# Reading a nanobody interface on a DUF3876 protein, one swap at a time

The target is the DUF3876 domain-containing protein from Gallionella sp., and the binder is a nanobody. Residues are numbered sequentially along each chain as shown, not by an antibody scheme.

Target sequence: MVLMSFSSSANAETPMVNKHLVRLLGKWESPQGAVIFNANRTCVYKGKKYICAIADGAIQIKKRKVVIVFPYRFQNGQLIISDRNISTAYTRVSYPH

Starting nanobody: QVQLVQSGGGLVQAGGSLRLSCAASVRTFIVYLMGWYRQAPGKQRELVADIDRGGSTNYADSGKGRFTISRDNAKNTVYLQMNRLKPEDTAVYYCHALAVSTRVRSAWGQGTQVTVSS

The predicted pose of the binder on its target:
Amino acid sequence: MVLMSFSSSANAETPMVNKHLVRLLGKWESPQGAVIFNANRTCVYKGKKYICAIADGAIQIKKRKVVIVFPYRFQNGQLIISDRNISTAYTRVSYPH
Amino acid sequence: QVQLVQSGGGLVQAGGSLRLSCAASVRTFIVYLMGWYRQAPGKQRELVADIDRGGSTNYADSGKGRFTISRDNAKNTVYLQMNRLKPEDTAVYYCHALAVSTRVRSAWGQGTQVTVSS
């Protein structure tokens, strides 16, 4: 039972509280690859599936025993994700059903 | 179950304005991320603008400075005001609603044609 608890277990906080995840949901593409954000708080980044948490301006990927933080923002309808000093612009290509 | 009914649209000359409306049949409209998308023939559907429960907006570059998204939570309605329209804005415009709870709730409106003549 490894907890990266962003909210305690109450359902009332989960549906409405993570407003940042809502804007990220779905599949996004760039020439460098795709990123996918799922409602169950998993994501696919660089071809691998992770547990992901979304905070204001930050995508947090749980990788083994560490959490790696990727800044993000929206610009001109695109999702900009920064990995160290490299920013990649993604265009949404699909939405959740 | 979310149902979205769009109104507005039509034919307008370049430089003109249109306002699109989208009424949602939901119990808790305020929790939805509401958005406008458009799709031109042969192109993929693209974001135009969205607006979250707190009124925070996100605009695509193509309509930035000319288009304004707003919401009226008392009327369960989202609007897109489109000013200084260009022929490149010709597309079918779709309203979208998205909320995440124990499950994802999502719906699209029926679409409305916007045609901008030169």

Everything here is computed, not measured: the structures are models, and a structure prediction model's view of the interface, not a lab assay, decides whether a design counts as better or worse.

## CDR2 across from Arg23

The first design carries D52E and Y59K, both in the binder's CDR2, and is predicted to impair binding relative to the starting nanobody. In that reference, Asp52 forms a salt bridge with the target's Arg23, while Tyr59 makes a backbone-to-backbone hydrogen bond with the target's Gly77. With both swaps, neither residue has a placement the model trusts. Glu keeps the negative charge but is longer, which may unsettle the pairing. The starting nanobody remains the reference.

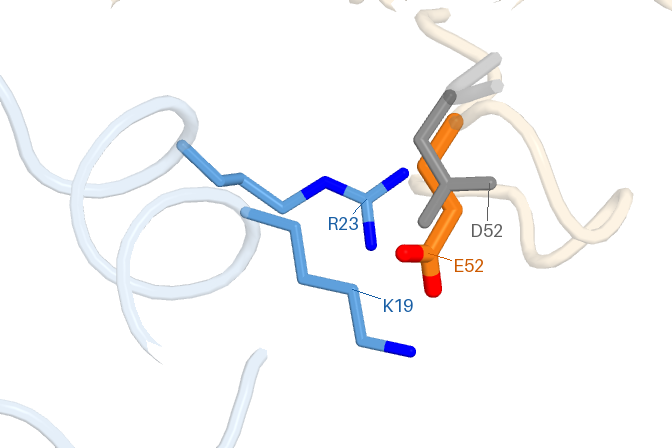
D52E, from the design that also carries Y59K, near the target's Lys19 and Arg23, with the old side chain gray, the new one orange and the target blue. These views use one predicted model apiece and draw its polar contacts as dashes; the text goes by what most predictions agree on, which may be fewer bonds.

Next come D52E and S56N, two CDR2 swaps that together are expected to reduce affinity by a large margin. Ser56 hydrogen-bonds to the target's Arg23 through both its backbone and its side chain, so this pair alters two neighbors that hold the same arginine. The model cannot place either new residue with confidence. Disturbing both partners of Arg23 at once is a likely reason for the size of the drop. The reference is unchanged.

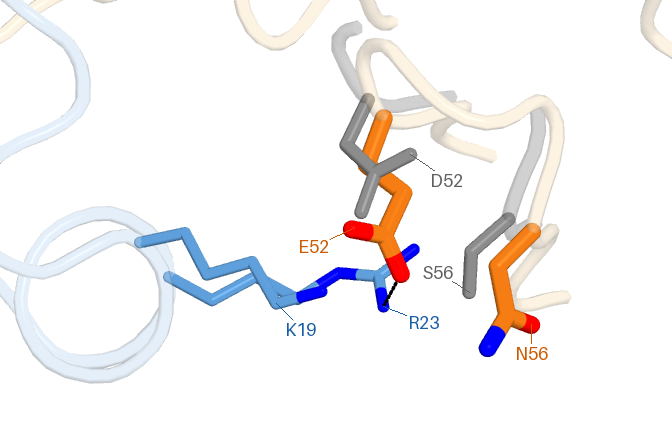
D52E and S56N in CDR2, beside the target's Lys19 and Arg23.

D52E on its own is also predicted to impair binding. This design isolates the swap: the longer acid is enough to cause a plain loss, and the salt bridge to the target's Arg23 is no longer reliably modelled. Having the right charge does not seem to be sufficient here; the length of the side chain probably matters too. Asp52 stays in the reference.

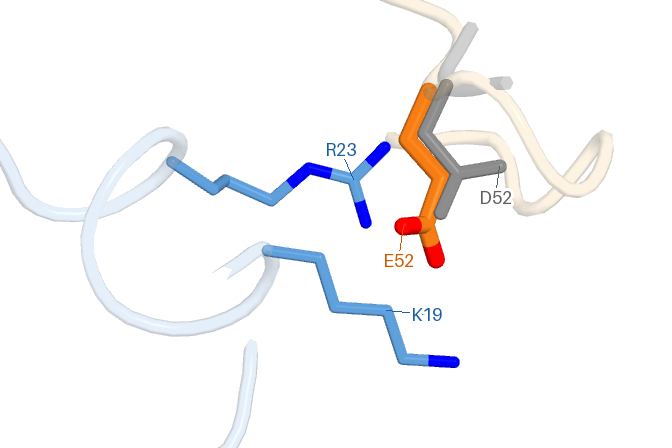
D52E alone, with the target's Lys19 and Arg23.

G54D and S56N, again both in CDR2, leave predicted binding about where it was. Gly54 has no steady contact in the reference, but Asp54 packs against the target's Lys19 and forms a salt bridge with it, as opposite charges should allow. Asn56 keeps the backbone hydrogen bond to the target's Arg23 and loses the side-chain one. Asp61, in the framework, also gives up its backbone bond to the target's Asn76. The gain and the losses may roughly cancel. With no improvement, the reference stays as it is.

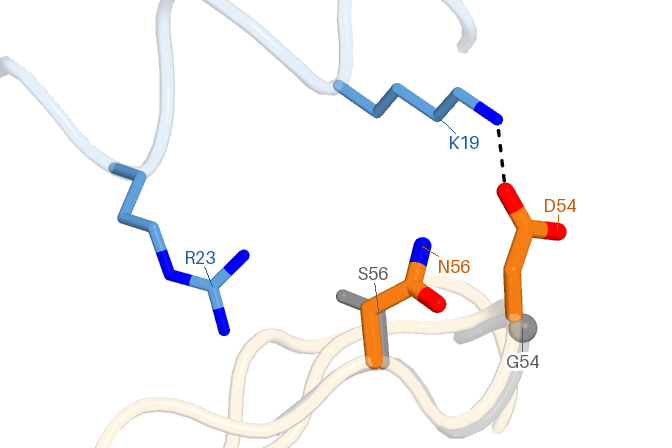
G54D and S56N, with the target's Lys19 and Arg23.

## CDR3 alongside CDR2

D52E and S101G pair the CDR2 acid with a position in CDR3, and the design is expected to reduce affinity strongly. Ser101 packs on the target's Pro15 in the reference; glycine has no side chain with which to do so. Neither new residue is placed with confidence. D52E is already harmful alone in this reference, but the pair does not show how much the glycine adds. Neither swap is carried forward.

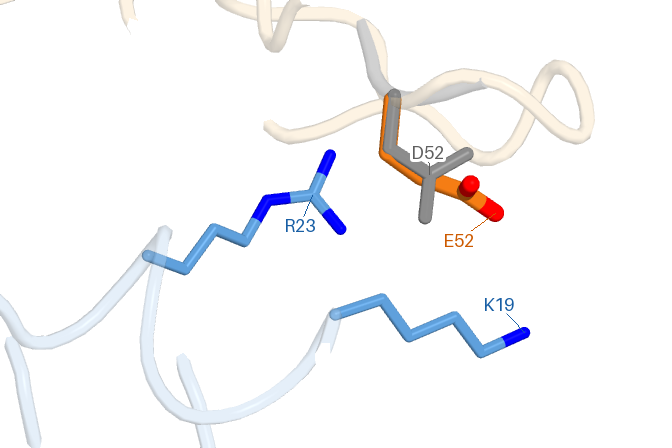
D52E, from the design that also carries S101G, laid onto the earlier design's pose near the target's Lys19 and Arg23.

T57D in CDR2 and S106Y in CDR3 are together predicted to impair binding. Thr57 only grazes the target's Arg23, whereas the Ser106 side chain hydrogen-bonds to the backbone of the target's His97. Asp57 might look attractive near an arginine, yet no dependable contact appears for it or for Tyr106. One possible reason is that tyrosine is too bulky for a spot that held a small serine. The two effects are not separated, and the reference holds.

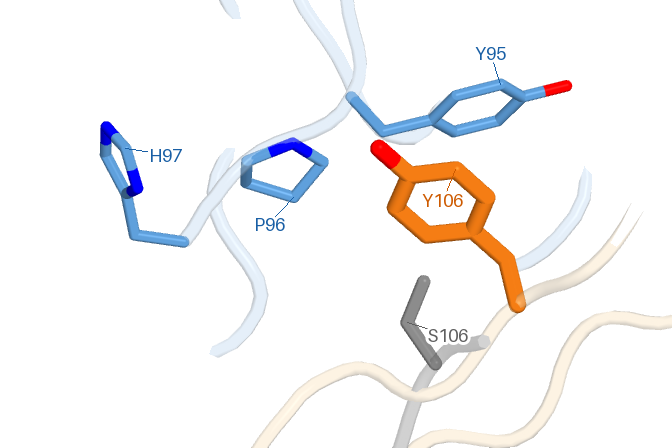
S106Y, from the design that also carries T57D, near the target's Tyr95, Pro96 and His97.

S56N and S101G, one in CDR2 and one in CDR3, are likewise expected to reduce affinity. The reference has Ser56 bonded to the target's Arg23 and Ser101 packed on the target's Pro15, and the model gives no trustworthy replacement for either contact. Asparagine is polar like serine but larger, so it may not fit the same arrangement at Arg23. The pair alone cannot assign the loss, and the reference does not change.

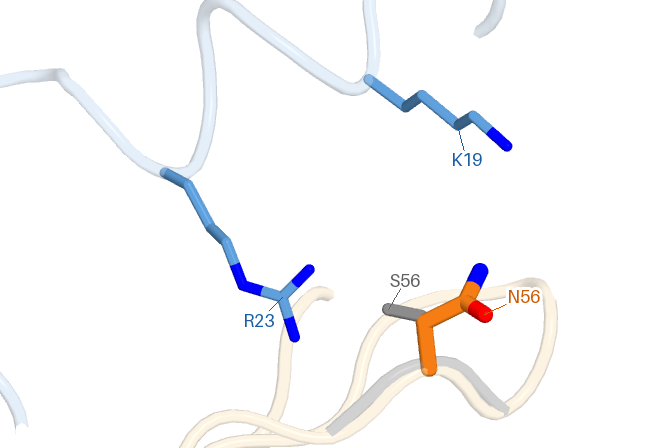
S56N, from the design that also carries S101G, laid onto the earlier design's pose by the target's Lys19 and Arg23.

## CDR1 and CDR2 over Val22 and Arg23

L33P in CDR1 and R105N in CDR3 are predicted to impair binding severely. Leu33 packs on the target's Val22 and Arg23, while Arg105 has no steady contact to lose. After the swaps, neither position is confidently modelled. Proline is smaller than leucine and stiffens the backbone, which may spoil the greasy packing, though the pair leaves R105N's share open. The reference keeps Leu33 and Arg105.

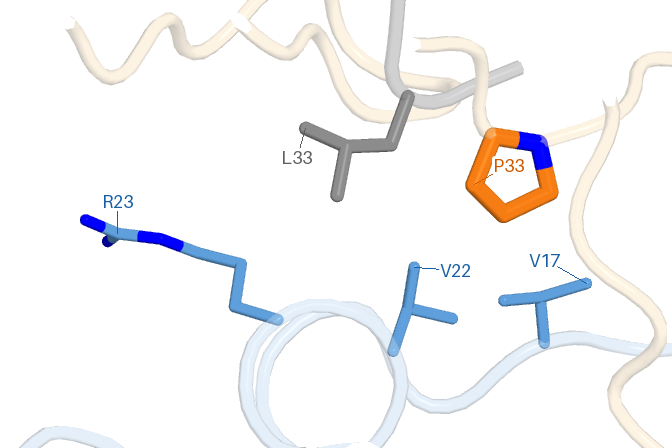
L33P, from the design that also carries R105N, near the target's Val17, Val22 and Arg23.

S56N alone is predicted to impair binding. It shows that this CDR2 swap suffices for a plain loss without any partner. Serine's two hydrogen bonds to the target's Arg23 are no longer confidently seen once asparagine takes its place. The extra size of asparagine is again a plausible cause. Ser56 remains in the reference.

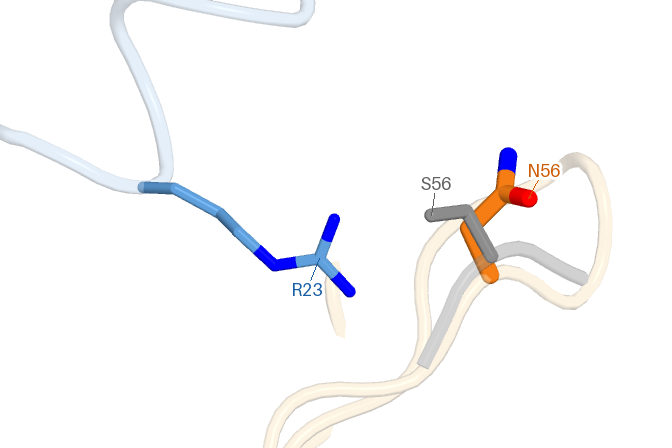
S56N alone, facing the target's Arg23.

Y32Q in CDR1 and D52E in CDR2 are together predicted to improve binding by a large margin. Tyr32 had no steady contact, but Gln32 packs on the target's Val22. This time Glu52 keeps both the packing and the salt bridge with the target's Arg23 that Asp52 had. Elsewhere, Tyr37 gains a hydrogen bond to the target's Tyr95, Leu47 packs on Gly77, and the Asn58 side chain bonds to Gly77's backbone. Some contacts are lost, including Leu33's packing on Arg23. Since D52E alone was harmful, the benefit depends on its new setting; Y32Q was not tested by itself. Both swaps enter the new reference.

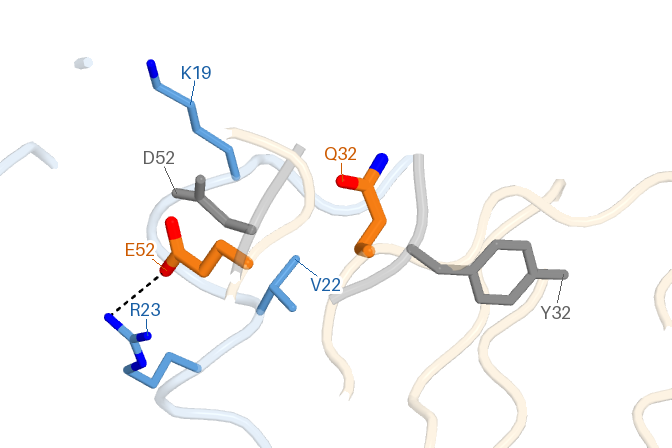
Y32Q and D52E, with the target's Lys19, Val22 and Arg23.

## CDR2 and the center of CDR3

I51D in CDR2 and S106I in CDR3, made on the new reference, are expected to reduce affinity strongly. Ile51 brushes the target's Arg23, and Ser106 now only lightly meets the target's Tyr95 and Pro96. Neither replacement is placed with confidence. Trading a greasy side chain for a charged one at position 51 may disturb the loop, but the pair does not isolate that effect. The reference is kept.

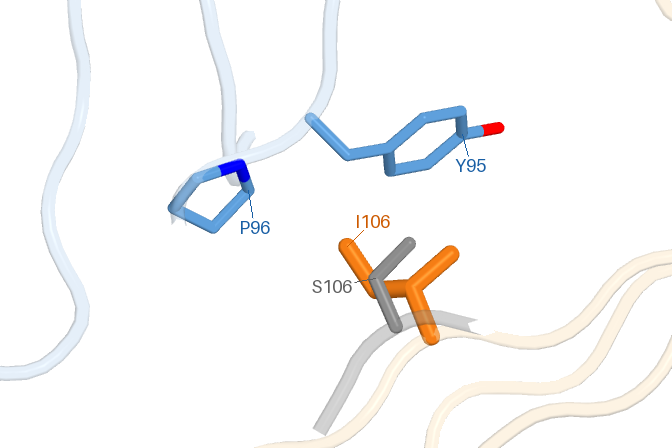
S106I, from the design that also carries I51D, near the target's Tyr95 and Pro96.

Y59I and L98I, in CDR2 and CDR3, are together predicted to impair binding badly. Tyr59's backbone bond to the target's Gly77 disappears. Leu98 had packed on the target's Leu25, Tyr95 and Pro96; Ile98 packs on Val22 instead. Leu33 regains its packing on Arg23, evidently without making up the difference. Isoleucine is as greasy as leucine but shaped differently, which may explain the shifted packing. Neither swap is retained.

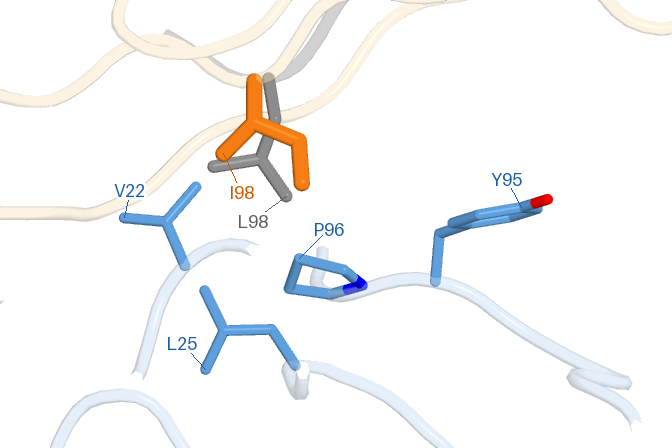
L98I, from the design that also carries Y59I, around the target's Val22, Leu25, Tyr95 and Pro96.

G54D in CDR2 and T102G in CDR3 are expected to reduce affinity. Asp54 again forms a salt bridge with the target's Lys19, but Ser56 loses its side-chain hydrogen bond to the target's Arg23. Thr102's faint touch on the target's Pro15 also goes. The new charge pair may not repay what is lost around it, though the swaps are not separated. Gly54 and Thr102 stay.

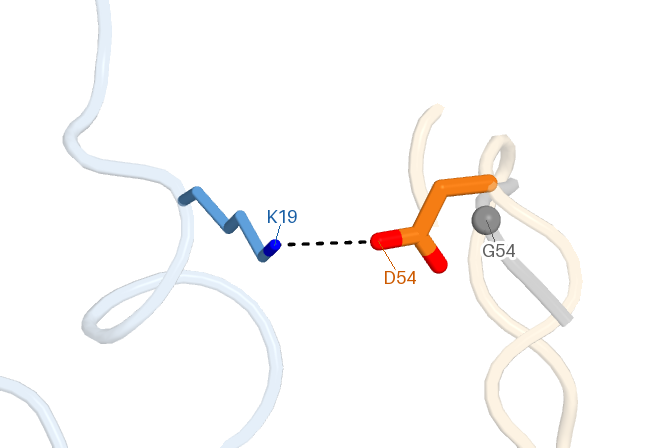
G54D, from the design that also carries T102G, with the target's Lys19.

T57Y in CDR2 and L98V in CDR3 are predicted to impair binding. Tyr57 merely grazes the target's Arg23, just as Thr57 did. Val98 packs on the target's Val22, giving up Leu98's contacts with Leu25, Tyr95 and Pro96. New packing appears from Gln32 to Lys19, Leu33 to Arg23 and Val100 to Val17, yet the design still falls behind. Valine's smaller side chain may cover less of the greasy patch. The reference is unaltered.

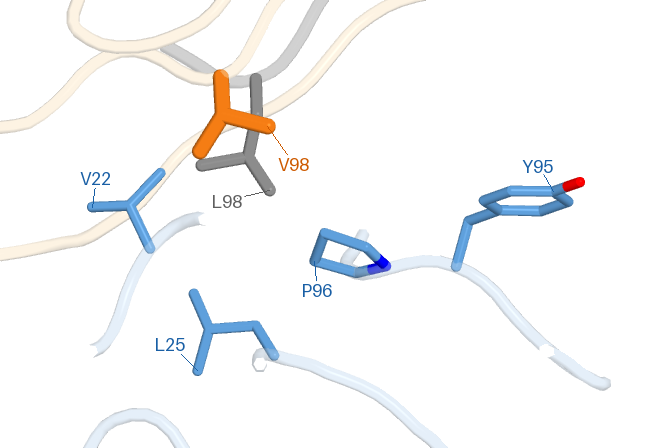
L98V, from the design that also carries T57Y, near the target's Val22, Leu25, Tyr95 and Pro96.

## The CDR3 tip and outer CDR1

S101G, a single CDR3 swap, is predicted to improve binding. In the current reference, Ser101 makes only a slight touch on the target's Pro15, and Gly101 makes no steady contact at all. Little is given up, but the contacts do not explain why the result is better. Gly101 joins the reference.

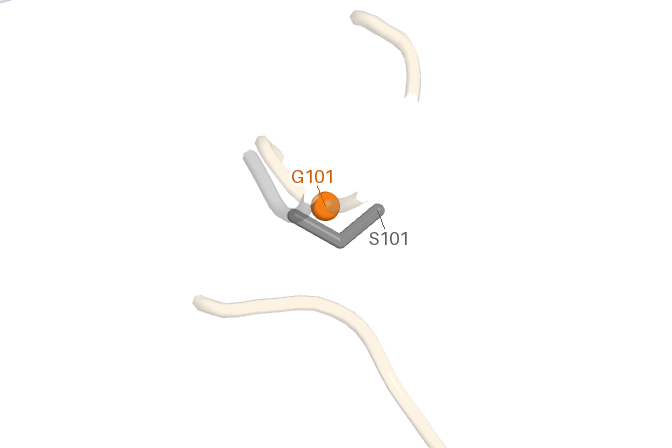
S101G in CDR3, where no target residue is close enough to be drawn.

I30S in CDR1 and R103G in CDR3 are together expected to enhance affinity. Neither position has a steady target contact before or after the change, so the contacts offer no explanation, and the pair does not reveal which swap matters. Both are carried into the reference.

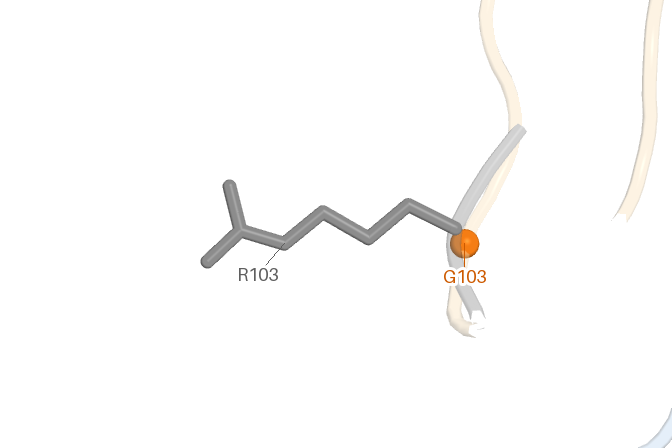
R103G, from the design that also carries I30S, with no target residue close enough to be drawn.

This is the best design overall, predicted to be far better than the starting nanobody. It carries I30S, Y32Q, D52E, S101G and R103G.

Best design: QVQLVQSGGGLVQAGGSLRLSCAASVRTFSVQLMGWYRQAPGKQRELVADIERGGSTNYADSGKGRFTISRDNAKNTVYLQMNRLKPEDTAVYYCHALAVGTGVRSAWGQGTQVTVSS

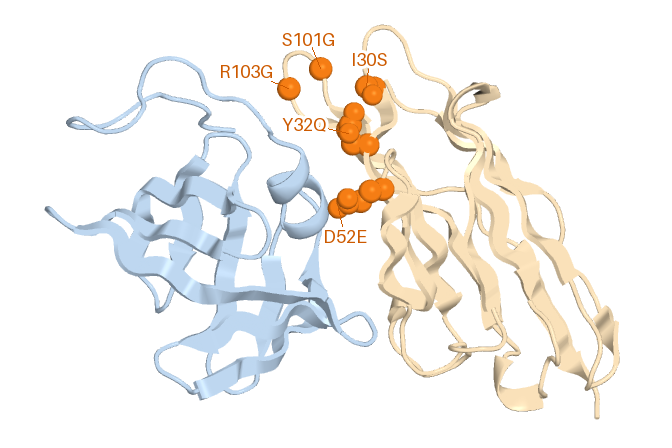
The whole complex, with the target pale blue, the binder pale orange and the side chains that differ from the start shown as orange spheres.

## What this target wants from a binder

The predictions favor an acid at position 52 for the target's Arg23, supported by Asp50, which also pairs with it. Asp suits the starting nanobody; Glu is favored alongside Gln32. Ser56 is best left alone: asparagine hurts by itself, and no combination containing it comes out ahead.

A second need is greasy packing. Leu98 covers the target's Leu25, Tyr95 and Pro96, and both designs that replace it, even with similar side chains, do worse, though each carries another swap. Keeping Leu33 is also prudent, since its only replacement, proline, came with a severe predicted loss in a pair.

At the edge, Tyr59 and Asn58 meet the target's Gly77, and Lys64 bonds to Asn76. Small Ser106 looks safer than Tyr or Ile, again judging only from pairs. An acid at position 54 can reach the target's Lys19, but that extra salt bridge has not brought a predicted gain. Glycine at position 101 helps only in the later setting, a reminder that a swap's value depends on the design around it.